User: How does a nanobody grip a stretch of strand and loop that offers exposed backbone, small greasy side chains and scattered charges? The target is the LPS-assembly lipoprotein LptE from Comamonadaceae.

Target sequence: MTRRRLLRAAAATLAAPLLAACGFQLRQAPQFAFKTIVLAMPATALAVELRRQLEGAERVRVLLPGAAGADQADVILESPGEQRERTVVSVTATGEVREFQLRIRLRFRLRTPEGRELLPMSEIQRQIDQSYSESAALSKEQEALMLYQNMQSDVVQQLMRRLATIKI

Starting nanobody: QVQLQESGGGLVQAGGSLRLSCAASGSTLSDYLVGWYRQAPGKQRELVAVIVGRATNYADSVKGRFTISRDNAKNTVYLQMDSLRPEDTAVYYCNARNYLSLGQSYWGQGTQVTVSS

The predicted pose of the binder on its target:
């Protein structure tokens, strides 16, 4: 019987509780320093998803501009809405489109109702290359919709993370 | 309607250079896939070079010798042809097609390039 067999058995028993404690006992979802937020942005698909994510957070209420209590909200998020772009990045020697770059961009800023800047005008963007075939255009169009939806969700999640860093 | 006008063809000795121009009117070429095609006597028309956005491609027979480019301010696509060979002799045509709607295509009337040995 070697000391290495005893050490391996002891290490195994000590590791199990540590994994459980780290994995399950940390944390509810990130909380925001604000309880009320005005979404001063167009009612786009991204804005709808952002509102849903914010309303799912504990103790956050989302308001539109001009709603009751909006002038007393904790923060105001301002944005012109997202931009979606599709550009060709490669073409075959036979003159067919081979790849698109799909991009989504969101510019935004955060302030208090009194005008104090909490986040300066900033941009979040995501992009992905999509392989393309003109003979499969309909299925590639449906794929592009799915890719845009995935990128939109990534943008919303990054925005949520930025909002979670706000103090006051 | 897009109207295309080619220019810059002519007679040149082997090893020489020419620059073809394809000027567009009636619409901007920014949304179009623009190709240079050529047709030698007794042969089928073949794609030589293509540009769309920043993407380019070339036929194997012209890679490293021909360069396609675009000047959006002039609404013009160019084909710089260097190291010309007698087998490059053909009528060169510009074609623009809208790759977003597929199937709409416009042709110029062509410009003759003759490369003497």
């Amino acid at each position: 019987m070697t000391r290495r067999r005893l050490l391996r058995a002891a290490a195994a028993t000590l590791a199990a509780p540590l994994l459980a404690a780290c994995g399950f006992q940390l944390r509810q979802a990130p909380q925001f320093a604000f309880k009320t937020i005005v979404l001063a942005m167009p009612a786009t698909a991204l804005a709808v998803e952002l509102r849903r994510q914010l309303e799912g957070a504990e103790r956050v209420r989302v308001l539109l501009p001009g709603a009751a209590g909006a002038d007393q909200a904790d923060v105001i998020l301002e944005s012109p809405g997202e931009q979606r772009e599709r550009t060709v990045v490669s073409v075959t020697a036979t003159g067919e489109v081979r790849e698109f770059q799909l991009r989504i961009r969101l510019r935004f800023r955060l302030r208090t109702p009194e005008g104090r800047e909490l986040l300066p005008m900033s941009e979040i963007q995501r992009q992905i290359d999509q392989s393309y075939s003109e003979s499969a255009a309909l299925s590639k169009e449906q794929e592009a919709l799915m890719l845009y939806q995935n990128m939109q969700s990534d943008v919303v999640q990054q925005l949520m993370r930025r909002l979670a860093t706000i103090k006051i | 309607q897009v109207q295309l006008q080619e220019s810059g063809g002519g007679l040149v000795q082997a090893g020489g250079s020419l620059r073809l121009s394809c000027a567009a009117s009636g619409s901007t070429l920014s949304d179009y896939l623009v190709g240079w095609y050529r047709q030698a006597p007794g042969k089928q028309r073949e794609l030589v070079a293509v540009i769309v956005g920043r993407a380019t491609n070339y036929a194997d027979s012209v890679k490293g010798r021909f360069t396609i480019s675009r000047d959006n301010a002039k609404n013009t696509v160019y084909l710089q042809m260097d190291s010309l060979r007698p087998e490059d002799t053909a009528v060169y045509y510009c074609n623009a097609r809208n790759y977003l709607s597929l199937g709409q295509s416009y042709w110029g009337q062509g410009t003759q390039v003759t490369v003497s040995s």

Advisor: It has to match the hydrophobic patches without leaving buried polar groups unpaired. All structures and outcomes here are computed, not measured. Numbering runs sequentially along each chain, not by an antibody scheme. Each design is compared with the reference, the best so far, initially the starting nanobody.

User: What about Val50Leu + Thr56Ile + Arg97Ser? In CDR2, Val50 rests on target Val91 and Gly95, and Thr56 grazes Val91. In CDR3, Arg97 hydrogen-bonds to target Gly95's backbone and pairs with Glu134.

Advisor: It scores below the reference, with no reliable pose. Serine cannot form that salt bridge, a plausible cost, though the other replacements may contribute.

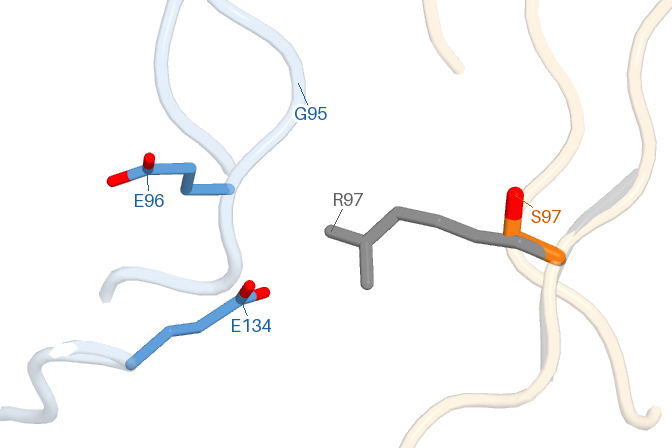
Arg97Ser overlaid on the reference pose near target Gly95 and Glu134, with the old side chain gray, the new orange and target residues blue. These views use one predicted model apiece and draw its polar contacts as dashes; only those that persist from model to model count as bonds in the text.

User: And Val52Thr? This CDR2 valine lies against target Val88 and Val91.

Advisor: The modelled interface deteriorates, and the pose becomes uncertain. Trading a methyl for a hydroxyl may weaken hydrophobic contact in this setting.

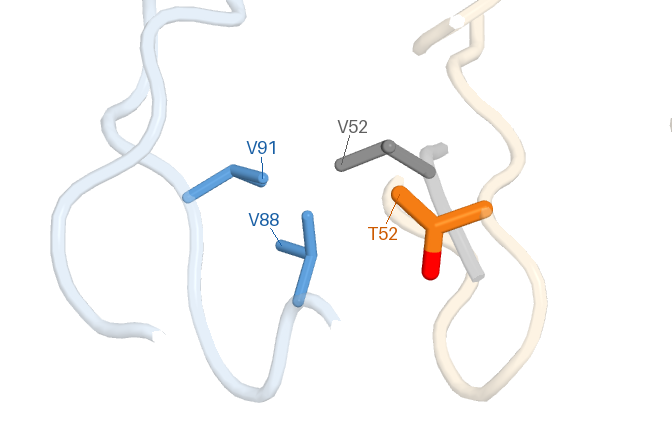
Val52Thr beside target Val88 and Val91.

User: Leu33Phe + Val50Arg? Leu33, in CDR1, brushes target Val91, Gly95 and Val97, next to Val50's contacts.

Advisor: The calculation disfavors the pair and finds no dependable placement. Extra bulk or a charge beside target Val91 could be responsible.

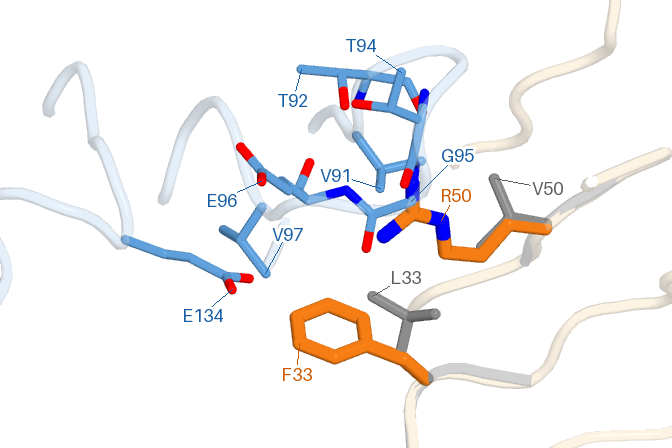
Leu33Phe + Val50Arg overlaid on the reference pose near target Val91, Gly95 and Val97.

User: Asn57His? This CDR2 asparagine hydrogen-bonds to target Val91's backbone and also touches Thr92 and Ala93.

Advisor: It is predicted to be harmful, and the binder's position is unresolved. The ring may be unable to reproduce the amide's hydrogen bond.

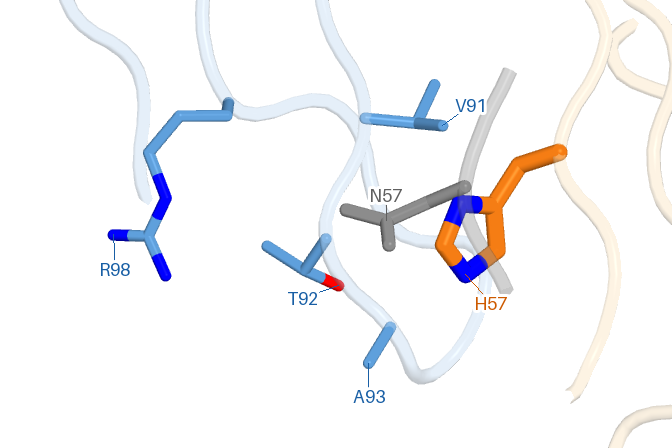
Asn57His near target Val91, Thr92 and Ala93.

User: What of Val52Thr + Asn57His + Leu100Trp? Leu100, in CDR3, has no consistent target contact.

Advisor: The modelled interface improves, and this becomes the reference. Trp100 lies across target Arg84, Glu85, Arg86 and Tyr148, Thr52 hydrogen-bonds to Val88's backbone, and His57 touches Val91. Binder Leu33 settles on target Val88 and Val91, while binder Tyr99 gains a backbone hydrogen bond to Arg86 and leaves Val97. Binder Ala55 loses its packing on target Val89 and Ser90. Both CDR2 replacements are disfavored alone, so tryptophan may supply the gain or change their setting.

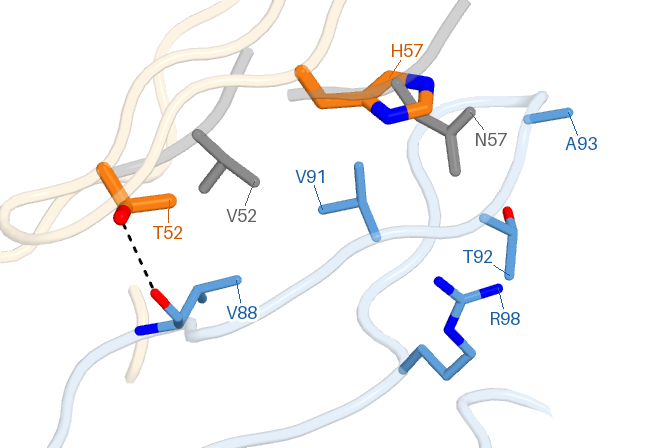
Asn57His and Val52Thr near target Val88, Val91 and Ala93.

User: Leu33Pro + Thr52Ile? Both old residues touch target Val88, Leu33 also meeting Val91 and Thr52 bonding to the backbone.

Advisor: This scores far below the reference, without a trustworthy pose. Isoleucine lacks the hydroxyl and proline may distort CDR1; their effects cannot be separated.

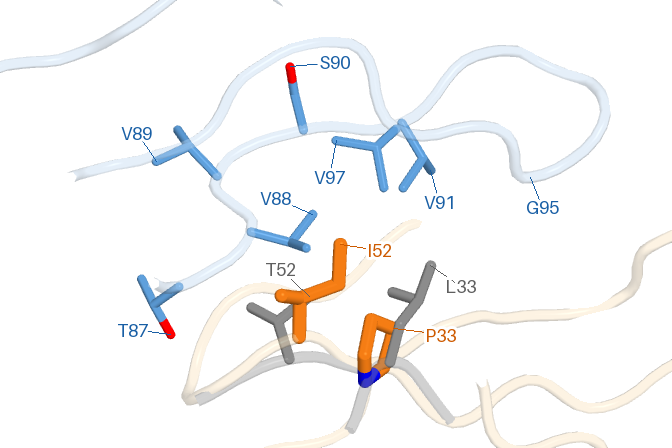
Thr52Ile + Leu33Pro overlaid on the reference pose near target Val88 and Val91.

User: Ala55Gly? This CDR2 alanine only skims target Val89.

Advisor: It is favored by the calculation and carried forward. Gly55 makes no lasting contact, but binder Arg54 now meets target Val89, and binder Tyr99 meets target Phe100. Glycine's flexibility may let the loop settle differently.

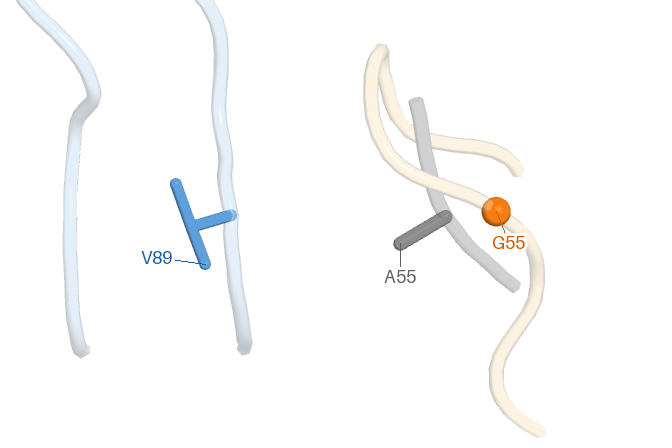
Ala55Gly beside target Val89.

User: Leu102Tyr? This CDR3 leucine nestles among target Val97, Phe100, Tyr132 and Glu134.

Advisor: The modelled interaction gets much weaker, with no clear pose. That largely hydrophobic patch probably fits leucine better than a rigid, polar-tipped ring.

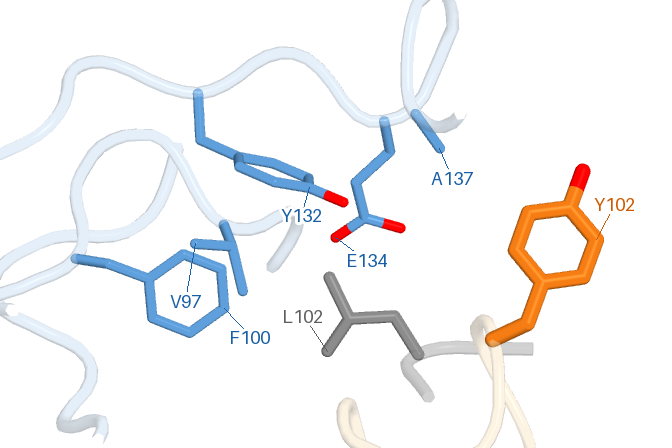
Leu102Tyr overlaid on the reference pose among target Val97, Phe100, Tyr132 and Glu134.

User: Gly53Arg + Arg97Tyr + Trp100Gln? Gly53, in CDR2, grazes target Thr87 and Val88. Arg97 holds Gly95 and Glu134, and Trp100 covers Arg84 through Arg86 and Tyr148.

Advisor: The calculation strongly disfavors them and cannot place the binder reliably. Losing both the salt bridge and the broad ring is a likely cause, and Arg53 might add crowding.

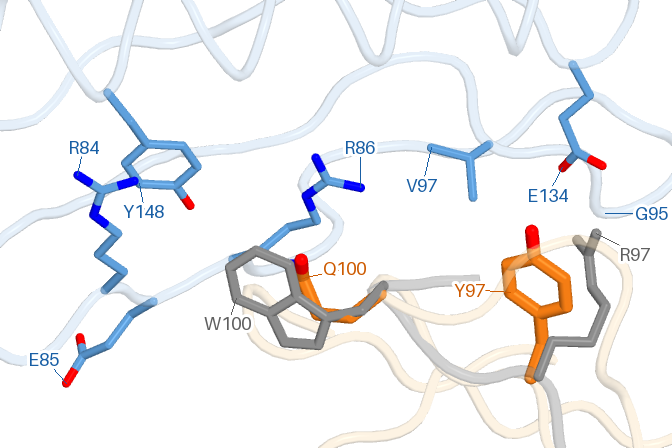
Arg97Tyr and Trp100Gln overlaid on the reference pose near target Arg86, Glu134 and Tyr148.

User: Leu33Val + Thr52Ala + Trp100Arg? The first two old residues share target Val88, while Trp100 covers the Tyr148 patch.

Advisor: The modelled interface deteriorates sharply, leaving the pose in doubt. Shorter side chains may uncover target Val88 just as the ring disappears, but no single replacement can be blamed.

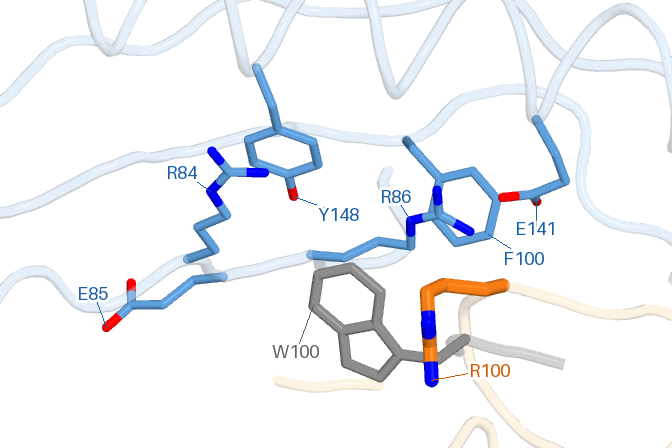
Trp100Arg overlaid on the reference pose near target Arg84, Arg86 and Tyr148.

User: Thr52Val + His57Ile? Thr52 bonds to target Val88's backbone, and His57 leans on Val91.

Advisor: The pair is predicted to be very harmful, and no convincing pose emerges. Valine loses the hydroxyl, and branched isoleucine may fit poorly. Since Val52 serves in the starting nanobody, the preference there seems to depend on context.

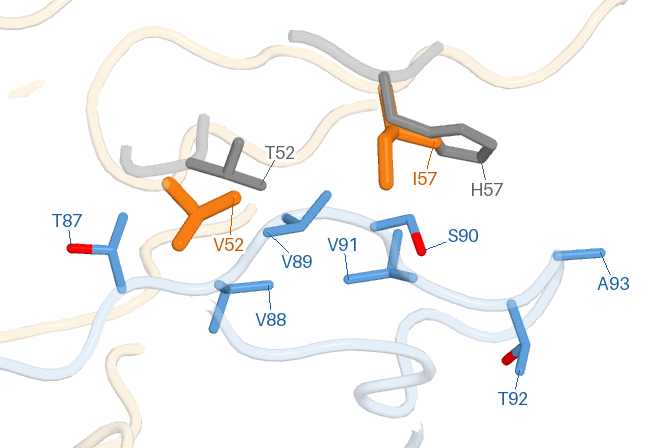
Thr52Val + His57Ile overlaid on the reference pose near target Val88 and Val91.

User: Asp31Thr + Gly103Ser, in CDR1 and CDR3? Neither old residue keeps a contact with the target.

Advisor: This scores above the reference and replaces it. Neither new residue engages the target, while binder Thr52 loses its hydrogen bond and binder Tyr99 leaves target Phe100. The contacts do not explain the gain.

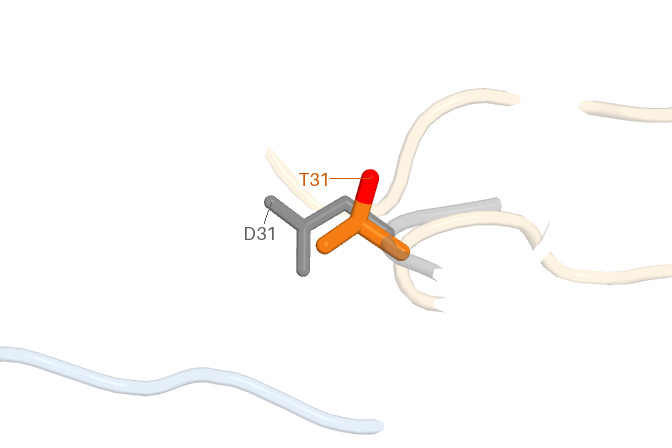
Asp31Thr, with no target residue close enough to draw.

User: Trp100Leu? The tryptophan spans target Arg84, Glu85, Arg86 and Tyr148.

Advisor: The modelled interaction gets far weaker. Leucine just brushes target Arg86, and binder Arg97 loses its hydrogen bond to Gly95. This single replacement isolates tryptophan's contribution: its broad face probably covers the long side chains and Tyr148 in a way leucine cannot.

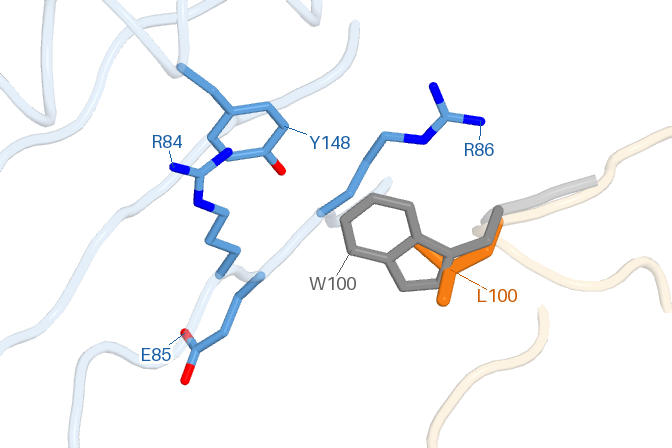
Trp100Leu beside target Arg84, Glu85, Arg86 and Tyr148.

User: Leu102His? The leucine still sits among target Val97, Phe100, Tyr132 and Glu134.

Advisor: It scores far below the reference, with an uncertain pose. As with tyrosine, a flat ring bearing polar atoms appears ill suited to this patch.

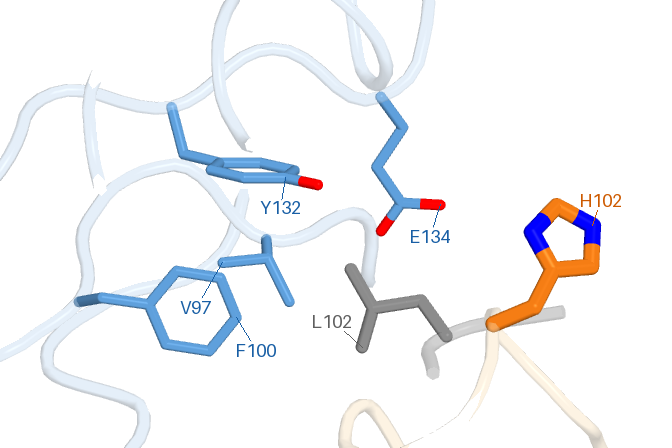
Leu102His overlaid on the reference pose among target Val97, Phe100, Tyr132 and Glu134.

User: His57Asn + Tyr99Pro + Trp100Arg? His57 touches target Val91, and Trp100 the Tyr148 patch. Tyr99 lies along target Arg86, Thr87 and Val88, bonding to Thr87 and, through backbone, to Arg86.

Advisor: The combination is predicted to be harmless but no better, so the reference stays. Pro99 keeps the backbone bond, Arg100 hydrogen-bonds to target Arg84's backbone, and Asn57 has no stable contact. Binder Leu47 and Arg97 lose their contacts with target Gly95, and Thr52 leaves Val88. The new bond or proline's rigidity may offset these losses, so tryptophan is dispensable in at least one setting.

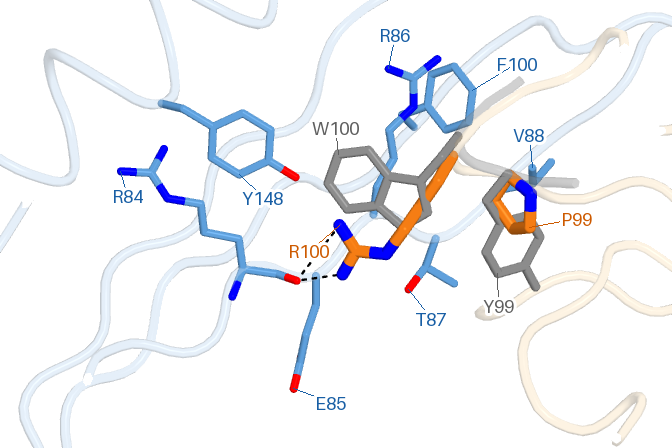
Tyr99Pro and Trp100Arg near target Arg84, Arg86, Thr87 and Tyr148.

User: Tyr99Val? The tyrosine runs along target Arg86 through Val88, with those same hydrogen bonds.

Advisor: It is predicted to be helpful and becomes the reference. Val99 retains the backbone bond and packing with target Arg86, and binder Thr52 regains its bond to Val88. Tyrosine, proline and valine all keep the Arg86 bond, suggesting that backbone matters more here than a ring. Valine's preference for extended conformations may help.

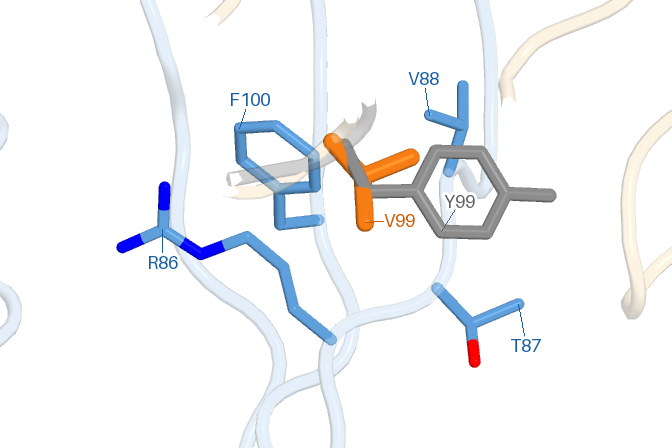
Tyr99Val near target Arg86, Thr87 and Val88.

User: Which design is best overall, and what does this target want?

Advisor: The best carries Asp31Thr + Val52Thr + Ala55Gly + Asn57His + Tyr99Val + Leu100Trp + Gly103Ser. It scores far above the start, with a confidently predicted interface.

Its sequence: QVQLQESGGGLVQAGGSLRLSCAASGSTLSTYLVGWYRQAPGKQRELVAVITGRGTHYADSVKGRFTISRDNAKNTVYLQMDSLRPEDTAVYYCNARNVWSLSQSYWGQGTQVTVSS

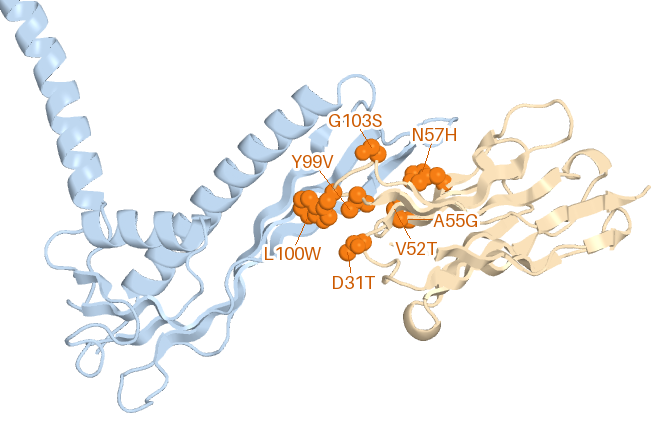
The whole complex, with the target pale blue, the binder pale orange and side chains that differ from the start as orange spheres.

The predictions favor two anchors in CDR3: a broad tryptophan at binder position 100 over target Arg84 through Arg86 and Tyr148, and leucine at 102 against target Val97, Phe100, Tyr132 and Glu134. They also favor compact valine at binder 99, bonding through backbone to target Arg86. Binder Arg97 reaches target Gly95 and Glu134, though it is only ever replaced alongside other residues.

Around target Val88 and Val91, the favored surface combines binder Leu33 and Val50 with Thr52 and His57, the latter pair favored only in the company of Trp100. Framework Leu47 covers target Thr94 and Gly95, and glycine at binder 55 seems to let Arg54 reach target Val89. Binder Thr31 and Ser103 are favored together for unclear reasons.

The calculations argue against polar rings at binder 102 and a return to leucine at 100. More tentatively, since the evidence comes from combinations, they disfavor replacing Leu33 or Arg97, enlarging Val50, or removing Thr52's hydroxyl once Trp100 is present.